The surface that this antibody Fv covered on bacterial 8-oxo-dGTP diphosphatase was made largely of loops and strands. One loop offered a tryptophan and a run of backbone groups available for hydrogen bonding, with nonpolar patches and charged side chains nearby.

Target sequence: MKHRAQAIVAVHLILRRDDDVLLGLRVNTGWSDGCWHLPAGHLEAGESPLKALVRESAEELGLTVDPAHAELVHLLHYHEAPPRLNLFFQVRQWSGSPVNAEPNKCADLHWFSLRKLPTPLVGYAGAALARLREGTPYSEWAEAGSAAR

Starting antibody: VH: QVQLVESGGGVVRPGRSLRLSCAASGFTFSDSLMNWVRQAPGKGLEWVAYIMPEPSVKYYRDSVKGRFTISRDDSKNTLYLQMNSLRTEDTAVYYCARLGGPTGGTRDIERGLDVWGLGTTVTVSS VL: DIVMTQSPLSLSVTPGEPASISCRSSQSLLNDEDRNSLDWYLQKPGHSPQLLIYLASYRASGVPDRFSGSGSGTEYTLKISRVEAEDVGVYYCMQRLTTPATFGQGTKLEIK

The predicted pose of the binder on its target:
């Protein structure tokens, strides 16, 4: 019997206002705390990527996002066991104003220019944002010395 | 070379104050989450506090809240621990430690407390 | 606070033999990124602690491959496939899922 490959799928929100993108400062998450990152979350069982994006936008930011306004702009394969498929959706239209709805895990929300992203920034998110600016739809990421092509 | 060097320890009586310093070199200090960890004589390790690259974001163990203040001066690559109202149970070797992270390096995954100083000894006794 | 419990607290090993140290947490250490926020440290006699394993299973730079970590959720194990004289010291697990970060009690490893 053949075994199919399995991956953790995560969706990332690139919320856009002109040249700016919304980032959150991670705290108390146990991973990359103290770094800026995109609003993001994992698919739950039986959930499509667009449903997950809408759910995470509401849970983390209090926003209503119409799936028709979500554009998949990048896919990043994160080399890990199990591997991760990170989908990046750009959204330029939404209802509501962003609020920090998870203050235990996010110390601040802030708009940054894509031309002047903050430091420290989660590495693979920075790589994906750079690839968005280049128009590259796919990349791979690995720990030190194994950065994606 | 990545290095952390603590100083400022000493022998003091209960109720007094000390300020510990930790000089950092060989990495981008301003991007690093920094920690203090202590070890009482003959005992295990105990986390005391950390401070994020955003220095207004700090956390302390309950037993030191209100008495200890962690701070950083990124222009001097220095971490501080101001210890007020010292008690005998604060007697320990105090280590500064860096949380290894994606900034200043090529790795995305936090690598735990990957750099430690040699420690500075604080003795609180009557 | 998350309580970390190590077993055994003391271990005496013949050189060349394997060793295993366990660490149990009072709640799951799996973070929101599905990684286990558990690290292992060694403190050699007279020295400051040094990182051995991070996120349960990743070996830190310069750590020999005879050291390996495994586990998930609330149960974690550090293994040394063949103990050497330089491995003497006290081993600590530490969780960093939530503040305050907490350590296990330590496991002292000695050579017979």
């Amino acid at each position: 019997m053949k075994h199919r490959a399995q991956a953790i799928v995560a969706v990332h929100l690139i919320l856009r206002r002109d040249d700016d993108v919304l980032l959150g400062l991670r705290v108390n998450t146990g991973w990359s705390d103290g770094c800026w990152h995109l609003p993001a979350g994992h698919l739950e069982a039986g959930e499509s990527p667009l449903k997950a994006l809408v759910r995470e936008s509401a849970e983390e930011l209090g926003l209503t996002v119409d799936p028709a306004h979500a554009e998949l702009v990048h896919l990043l394969h994160y080399h890990e066991a199990p591997p991760r498929l990170n989908l990046f959706f750009q959204v330029r239209q939404w209802s509501g104003s962003p609020v920090n709805a998870e203050p235990n895990k996010c110390a601040d929300l802030h708009w940054f220019s894509l031309r002047k992203l903050p430091t420290p920034l989660v590495g693979y998110a920075g790589a994906a944002l750079a690839r968005l600016r280049e128009g590259t739809p796919y990349s791979e990421w690995a720990e030190a010395g194994s950065a994606a092509r | 070379q990545v290095q952390l060097v603590e100083s400022g320890g000493g022998v003091v009586r209960p109720g007094r104050s000390l300020r510990l310093s930790c000089a950092a070199s060989g990495f981008t200090f301003s991007d690093s989450l920094m920690n203090w960890v202590r070890q009482a004589p003959g005992k295990g390790l105990e986390w005391v506090a950390y401070i994020m690259p955003e220095p207004s974001v700090k956390y302390y163990r309950d037993s030191v809240k209100g008495r200890f203040t962690i701070s950083r001066d990124d222009s001097k690559n220095t971490l501080y621990l101001q210890m007020n109202s010292l008690r005998t149970e604060d007697t320990a070797v105090y280590y500064c430690a860096r949380l290894g992270g994606p900034t200043g390096g090529t790795r995305d995954i936090e690598r735990g407390l990957d750099v430690w100083g040699l420690g500075t000894t604080v003795t609180v006794s009557s | 606070d998350i309580v970390m419990t190590q077993s055994p607290l003391s271990l005496s090993v013949t050189p060349g033999e394997p060793a295993s140290i366990s660490c149990r947490s009072s709640q799951s250490l799996l973070n929101d990124e599905d990684r286990n926020s558990l690290d292992w440290y060694l403190q050699k006699p007279g020295h400051s602690p040094q990182l051995l394993i991070y996120l349960a299973s990743y070996r830190a730079s310069g750590v020999p491959d005879r050291f390996s970590g495994s586990g998930s959720g609330t149960e974690y194990t550090l293994k040394i496939s063949r103990v050497e004289a330089e491995d003497v010291g006290v081993y600590y697990c530490m969780q960093r899922l939530t503040t305050p970060a907490t350590f296990g009690q330590g496991t002292k490893l000695e050579i017979k």

All structures and binding outcomes here were computational estimates, and none was measured. Numbering runs sequentially along each chain rather than by an antibody scheme. Antibody residues are labelled heavy-chain or light-chain, and unlabelled residues belong to the target. Each candidate was compared with the parent sequence, meaning the best design up to that point.

The first candidate changed light-chain Arg35 to Lys in CDR-L1. The arginine had rested against Trp31 and formed a salt bridge with Glu80, close to the like charge of Arg84. The candidate was more likely to bind, by the model, and became the parent sequence. Lysine kept the salt bridge and stood clear of Arg84 in this structure. Reduced repulsion may have helped, but contacts also changed elsewhere, leaving the cause uncertain.

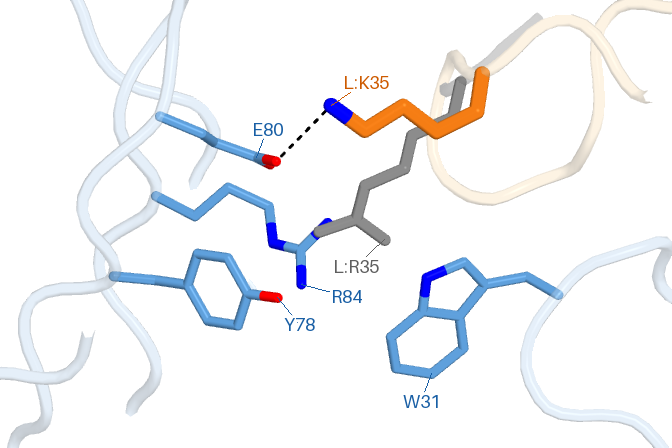
Light-chain Arg35 to Lys, with the old side chain gray, the new one orange, and target Trp31, Tyr78, Glu80 and Arg84 blue. Throughout, dashed lines are the polar contacts of just the one model drawn; a bond that most other predictions lack is treated as absent in the text.

Heavy-chain Asp108 to Tyr was paired with light-chain Leu97 to Tyr. The CDR-H3 aspartate had sat near the like-charged Glu143, while the CDR-L3 leucine grazed Asn28, Thr29 and Gly30. This candidate scored far below the parent sequence and could not be placed reliably on the target. Either ring may have crowded the interface.

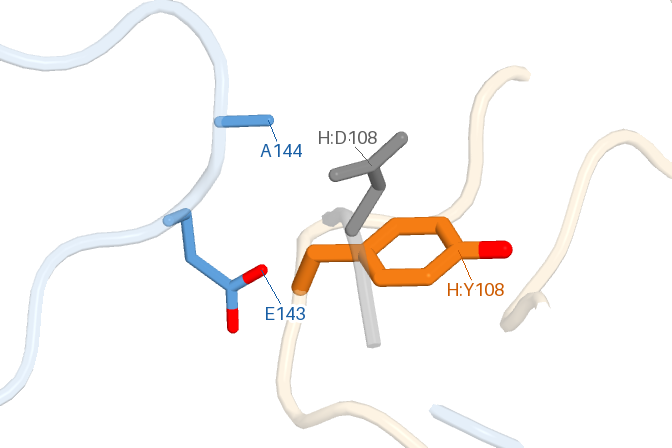
Heavy-chain Asp108 to Tyr, laid onto the parent pose beside target Glu143 and Ala144.

Heavy-chain Glu110 to Gln altered a CDR-H3 residue that lay against Ser32 and hydrogen-bonded to its backbone. The result was expected to be a stronger binder and was carried forward. Glutamine touched both Ser32 and Asp33 and bonded to both backbones. A neutral amide, able to donate and accept hydrogen bonds, probably suited the neighborhood of Asp33 better than another acid.

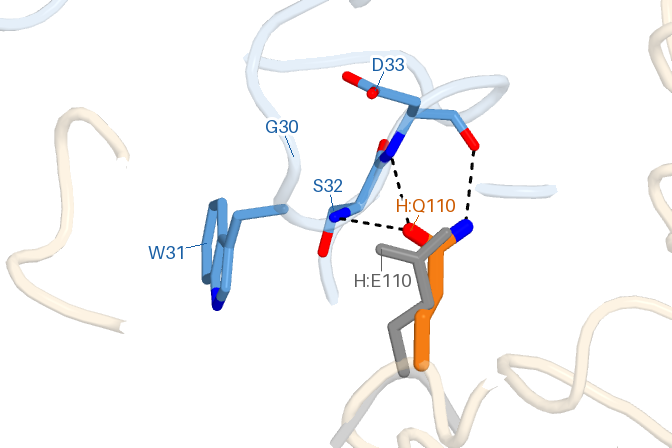
Heavy-chain Glu110 to Gln beside target Gly30, Trp31, Ser32 and Asp33.

Heavy-chain Asp108 to Thr replaced a side chain that by then only brushed Glu143. The candidate scored below the parent sequence. Threonine made a glancing contact with Trp31, and the antibody shifted, gaining some contacts but losing others at Thr119, Pro120 and Ala107. The aspartate may have helped to position CDR-H3.

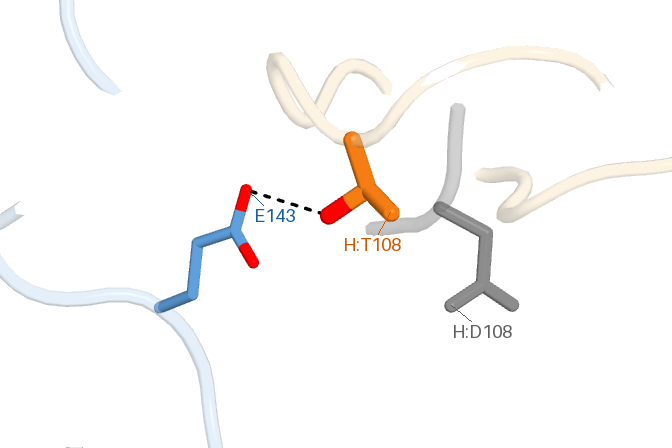
Heavy-chain Asp108 to Thr near target Glu143, with the parent laid onto the new pose.

Heavy-chain Gln110 to Asp came with light-chain Lys35 to Tyr. The glutamine had bonded to the backbone of Ser32 and Asp33, and the lysine had paired with Glu80. By the model, this candidate was less likely to bind. In a shifted pose, aspartate kept both backbone bonds but no longer packed against Asp33, while tyrosine lay on Trp31 and hydrogen-bonded to Glu80. Returning an acid beside Asp33 was a plausible cost, though the two effects were not separated.

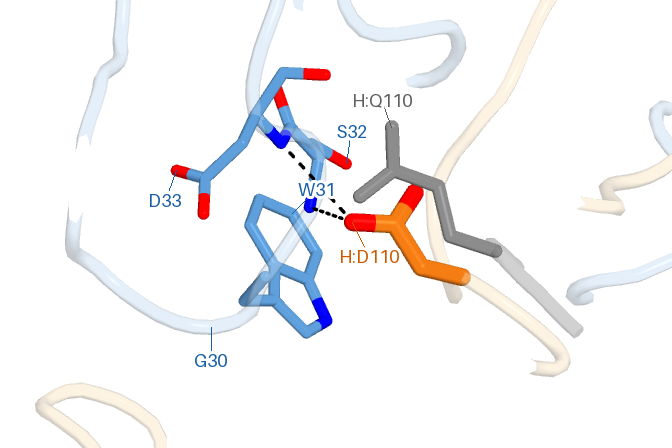
Heavy-chain Gln110 to Asp beside target Gly30, Trp31, Ser32 and Asp33.

Heavy-chain Leu33 to Thr changed a CDR-H1 residue in light contact with Asp33 and Gly34. The candidate was expected to be a much weaker binder, and no dependable pose emerged. Such faint contacts did not explain so large a loss; perhaps leucine supported the neighboring antibody loops.

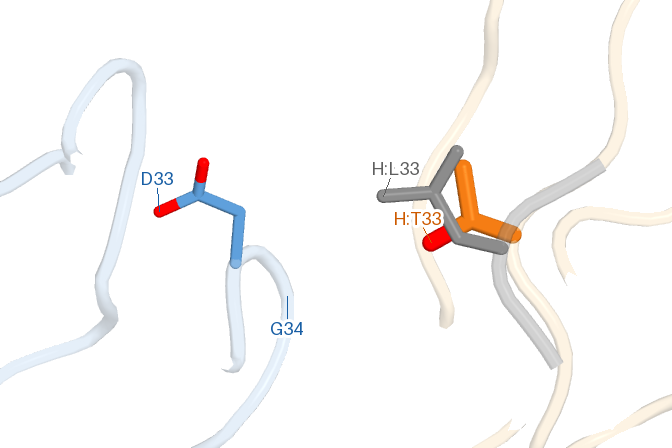
Heavy-chain Leu33 to Thr near target Asp33 and Gly34.

Heavy-chain Leu33 to His, at that same spot, was combined with light-chain Leu55 to Lys, at a CDR-L2 position lacking any persistent target contact. The pair scored far below the parent sequence. Histidine met Asp33 and bonded to its backbone, while lysine stayed unengaged. The antibody shifted and lost contacts with Leu25, Thr119 and Pro120, which may have outweighed its new hydrogen bonds.

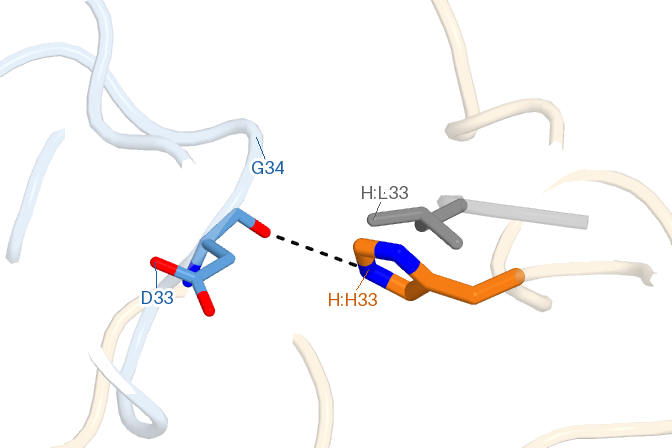
Heavy-chain Leu33 to His near target Asp33 and Gly34.

Heavy-chain Pro53 to Gln replaced a CDR-H2 ring nestled against Gly34 and Pro120. The model rated this candidate far less likely to bind and gave it no trustworthy placement. Proline restricts the backbone and offers a compact nonpolar surface, and a flexible, polar glutamine probably did neither job.

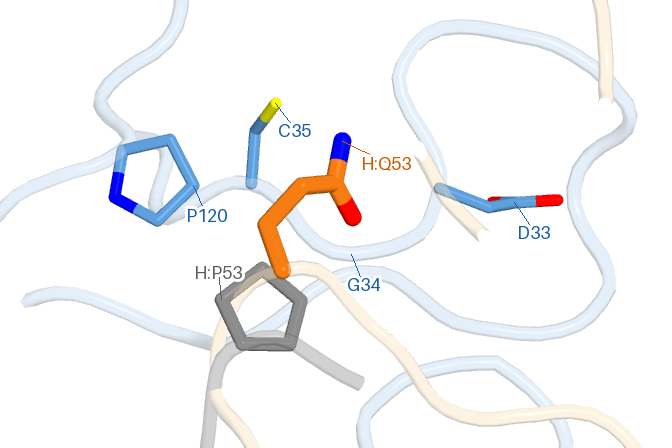
Heavy-chain Pro53 to Gln among target Asp33, Gly34, Cys35 and Pro120.

Heavy-chain Arg107 to Val was tried with light-chain Tyr58 to Arg. The CDR-H3 arginine had leaned on Glu143, whereas the CDR-L2 tyrosine had no lasting contact in the parent sequence. This candidate scored above its parent and replaced it. Valine made no consistent contact, but the new arginine formed a salt bridge with Glu143. Heavy-chain Asp108 gained a bond to the Tyr124 backbone, and light-chain Lys35 came near Arg84. The salt bridge was a likely contributor, although neither mutation was tested alone.

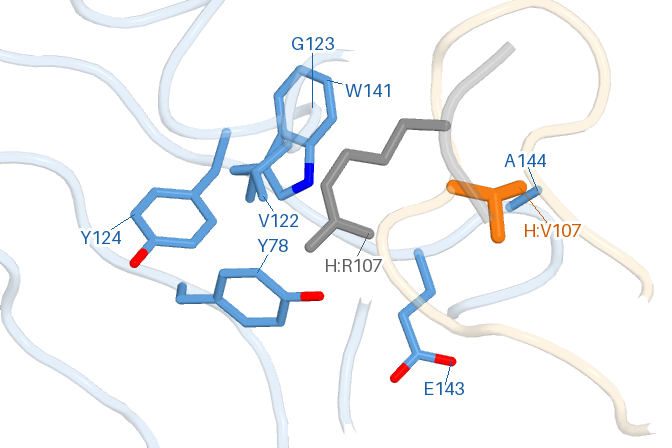
Heavy-chain Arg107 to Val with nearby target residues, including Tyr124, Trp141 and Glu143.

Heavy-chain Leu33 to Tyr put an aromatic ring where leucine had skimmed Asp33 and Gly34. A much weaker binder was predicted, with no reliable pose. Smaller and aromatic replacements had now both appeared in poorly scoring candidates, suggesting a need for leucine's aliphatic shape.

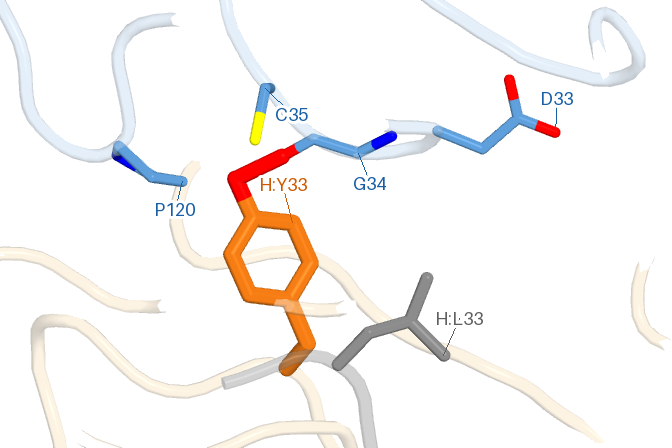
Heavy-chain Leu33 to Tyr near target Asp33, Gly34, Cys35 and Pro120.

Light-chain Lys35 to Arg restored the starting residue where lysine touched Trp31, paired with Glu80 and lay near Arg84. The candidate scored about level with the parent sequence, which was retained. Arginine made the same three interactions, so lysine's earlier advantage apparently depended on the surrounding sequence.

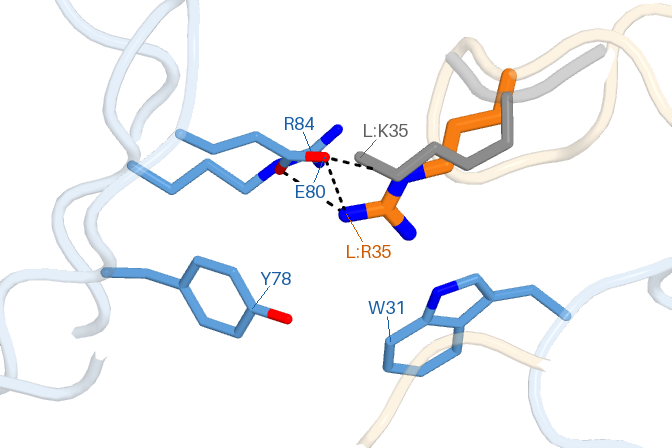
Light-chain Lys35 to Arg among target Trp31, Tyr78, Glu80 and Arg84.

Heavy-chain Gln110 to Asp was next paired with light-chain Thr99 to Ser. The glutamine had bonded to the backbone of Ser32 and Asp33, and the CDR-L3 threonine had held Asn28 through side-chain and backbone hydrogen bonds. This candidate was far less likely to bind, by the model. Aspartate touched Trp31 and kept the Ser32 bond, but lost the bond to Asp33 and sat near its negative charge. Serine scarcely reached Asn28. Both mutations could have loosened the hold on this target loop.

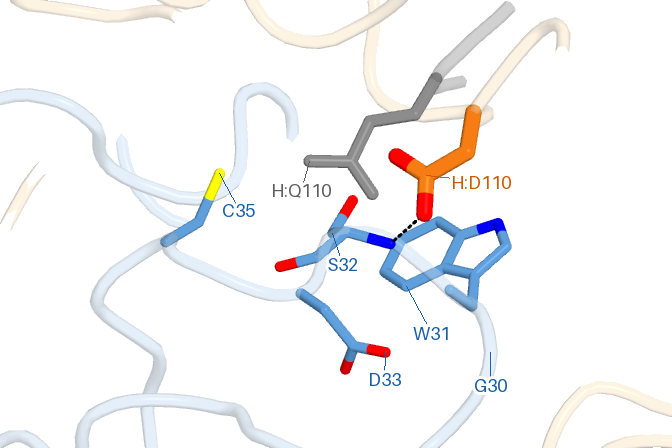
Heavy-chain Gln110 to Asp beside target Gly30, Trp31, Ser32, Asp33 and Cys35.

Heavy-chain Val107 to Arg and light-chain Ala101 to Tyr, in CDR-L3, changed two residues without regular target contacts. Predicted binding was about the same, and neither mutation was kept. Arginine lay against Glu143 and Ala144, while tyrosine found no stable partner. This suggested that valine was not essential once light-chain Arg58 was present.

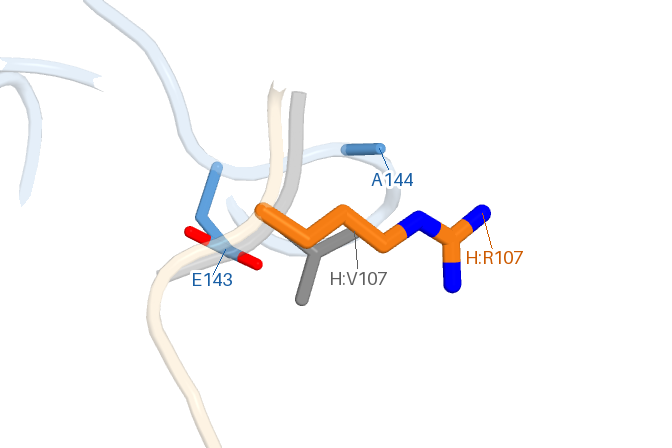
Heavy-chain Val107 to Arg near target Glu143 and Ala144.

Light-chain Lys35 to Tyr, this time alone, replaced the residue that touched Trp31 and paired with Glu80. The candidate was expected to bind about as well as the parent sequence, so lysine stayed. Tyrosine packed against Trp31, Glu80 and Arg84 and hydrogen-bonded to Glu80, which also gained a salt bridge from light-chain Arg58. These gains may have offset the lost lysine pairing and a lost bridge between light-chain Asp34 and Arg84.

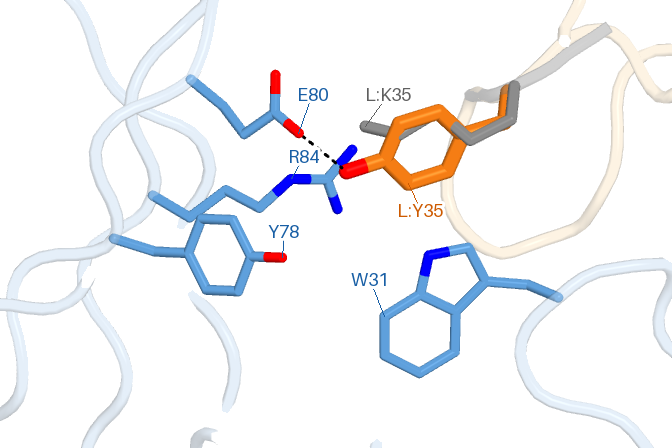
Light-chain Lys35 to Tyr among target Trp31, Tyr78, Glu80 and Arg84.

Heavy-chain Met52 to Val accompanied light-chain Asn31 to Gln. The CDR-H2 methionine had spread across Leu25, Val27 and Gly34, and the CDR-L1 asparagine had bonded to the Gly30 backbone. The candidate scored far below the parent sequence, and its position on the target was unresolved. Valine may have been too short for the patch, or glutamine too long for the bond.

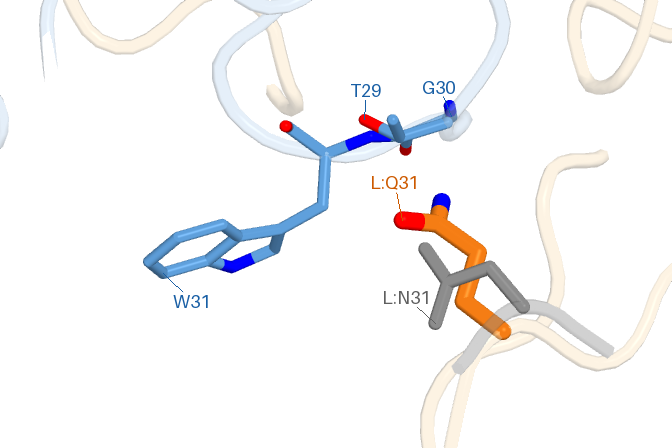
Light-chain Asn31 to Gln, laid onto the parent pose beside target Thr29, Gly30 and Trp31.

Heavy-chain Asp31 to Arg reversed the charge of a CDR-H1 residue that hydrogen-bonded to Thr119. The candidate was expected to be a weaker binder. Arginine still rested on Thr119 but made no hydrogen bond, which probably accounted for the decline.

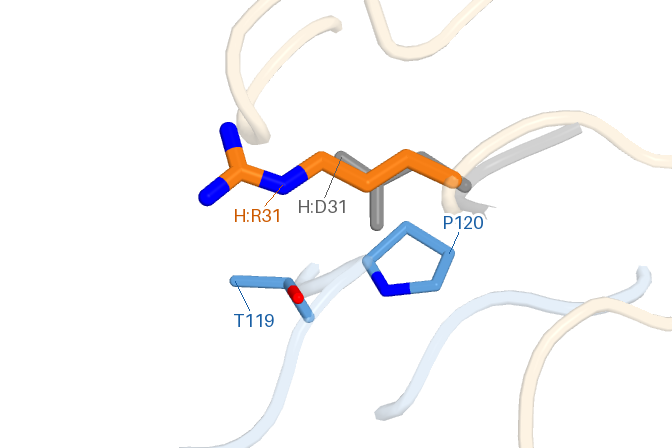
Heavy-chain Asp31 to Arg near target Thr119 and Pro120.

The best design overall carried heavy-chain Arg107 to Val and Glu110 to Gln, together with light-chain Arg35 to Lys and Tyr58 to Arg. By the model, it was far more likely to bind than the starting antibody, and its interface was predicted with confidence.

Final antibody: VH: QVQLVESGGGVVRPGRSLRLSCAASGFTFSDSLMNWVRQAPGKGLEWVAYIMPEPSVKYYRDSVKGRFTISRDDSKNTLYLQMNSLRTEDTAVYYCARLGGPTGGTVDIQRGLDVWGLGTTVTVSS VL: DIVMTQSPLSLSVTPGEPASISCRSSQSLLNDEDKNSLDWYLQKPGHSPQLLIYLASRRASGVPDRFSGSGSGTEYTLKISRVEAEDVGVYYCMQRLTTPATFGQGTKLEIK

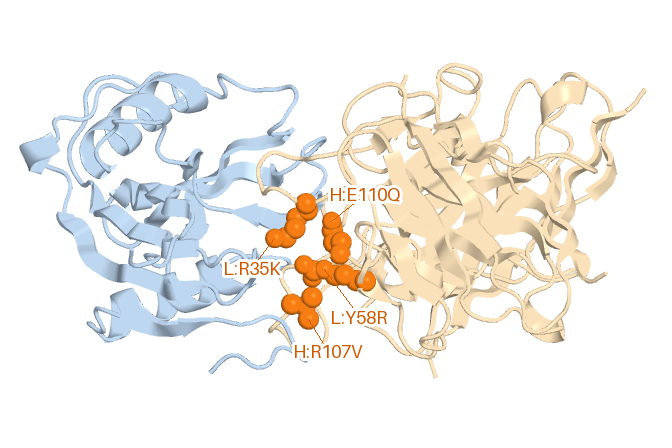
The final complex, with the target pale blue, the antibody pale orange, and side chains differing from the start as orange spheres.

The predictions favored a binder that hydrogen-bonded along the target loop from Asn28 to Asp33, using a neutral amide at heavy-chain position 110 alongside light-chain Asn31, Ser37 and Thr99. They favored nonpolar heavy-chain Met52 and Pro53 over the target's Leu25, Val27 and Pro120, and short acidic side chains at heavy-chain positions 31 and 108, facing Thr119 and the Gly123–Tyr124 backbone respectively. In the best model, light-chain Arg58 paired with Glu143, and acidic CDR-L1 residues met Arg84 and Lys105. Light-chain position 35 accepted lysine, arginine or tyrosine as a partner for Glu80, and heavy-chain position 107 also appeared tolerant. The changes to avoid, by these predictions, were an acid at heavy-chain position 110 and replacement of heavy-chain Asp31, Leu33, Pro53 or Asp108. Changes to heavy-chain Met52 and to light-chain Asn31 or Thr99 also looked risky, though that evidence came only from paired mutations.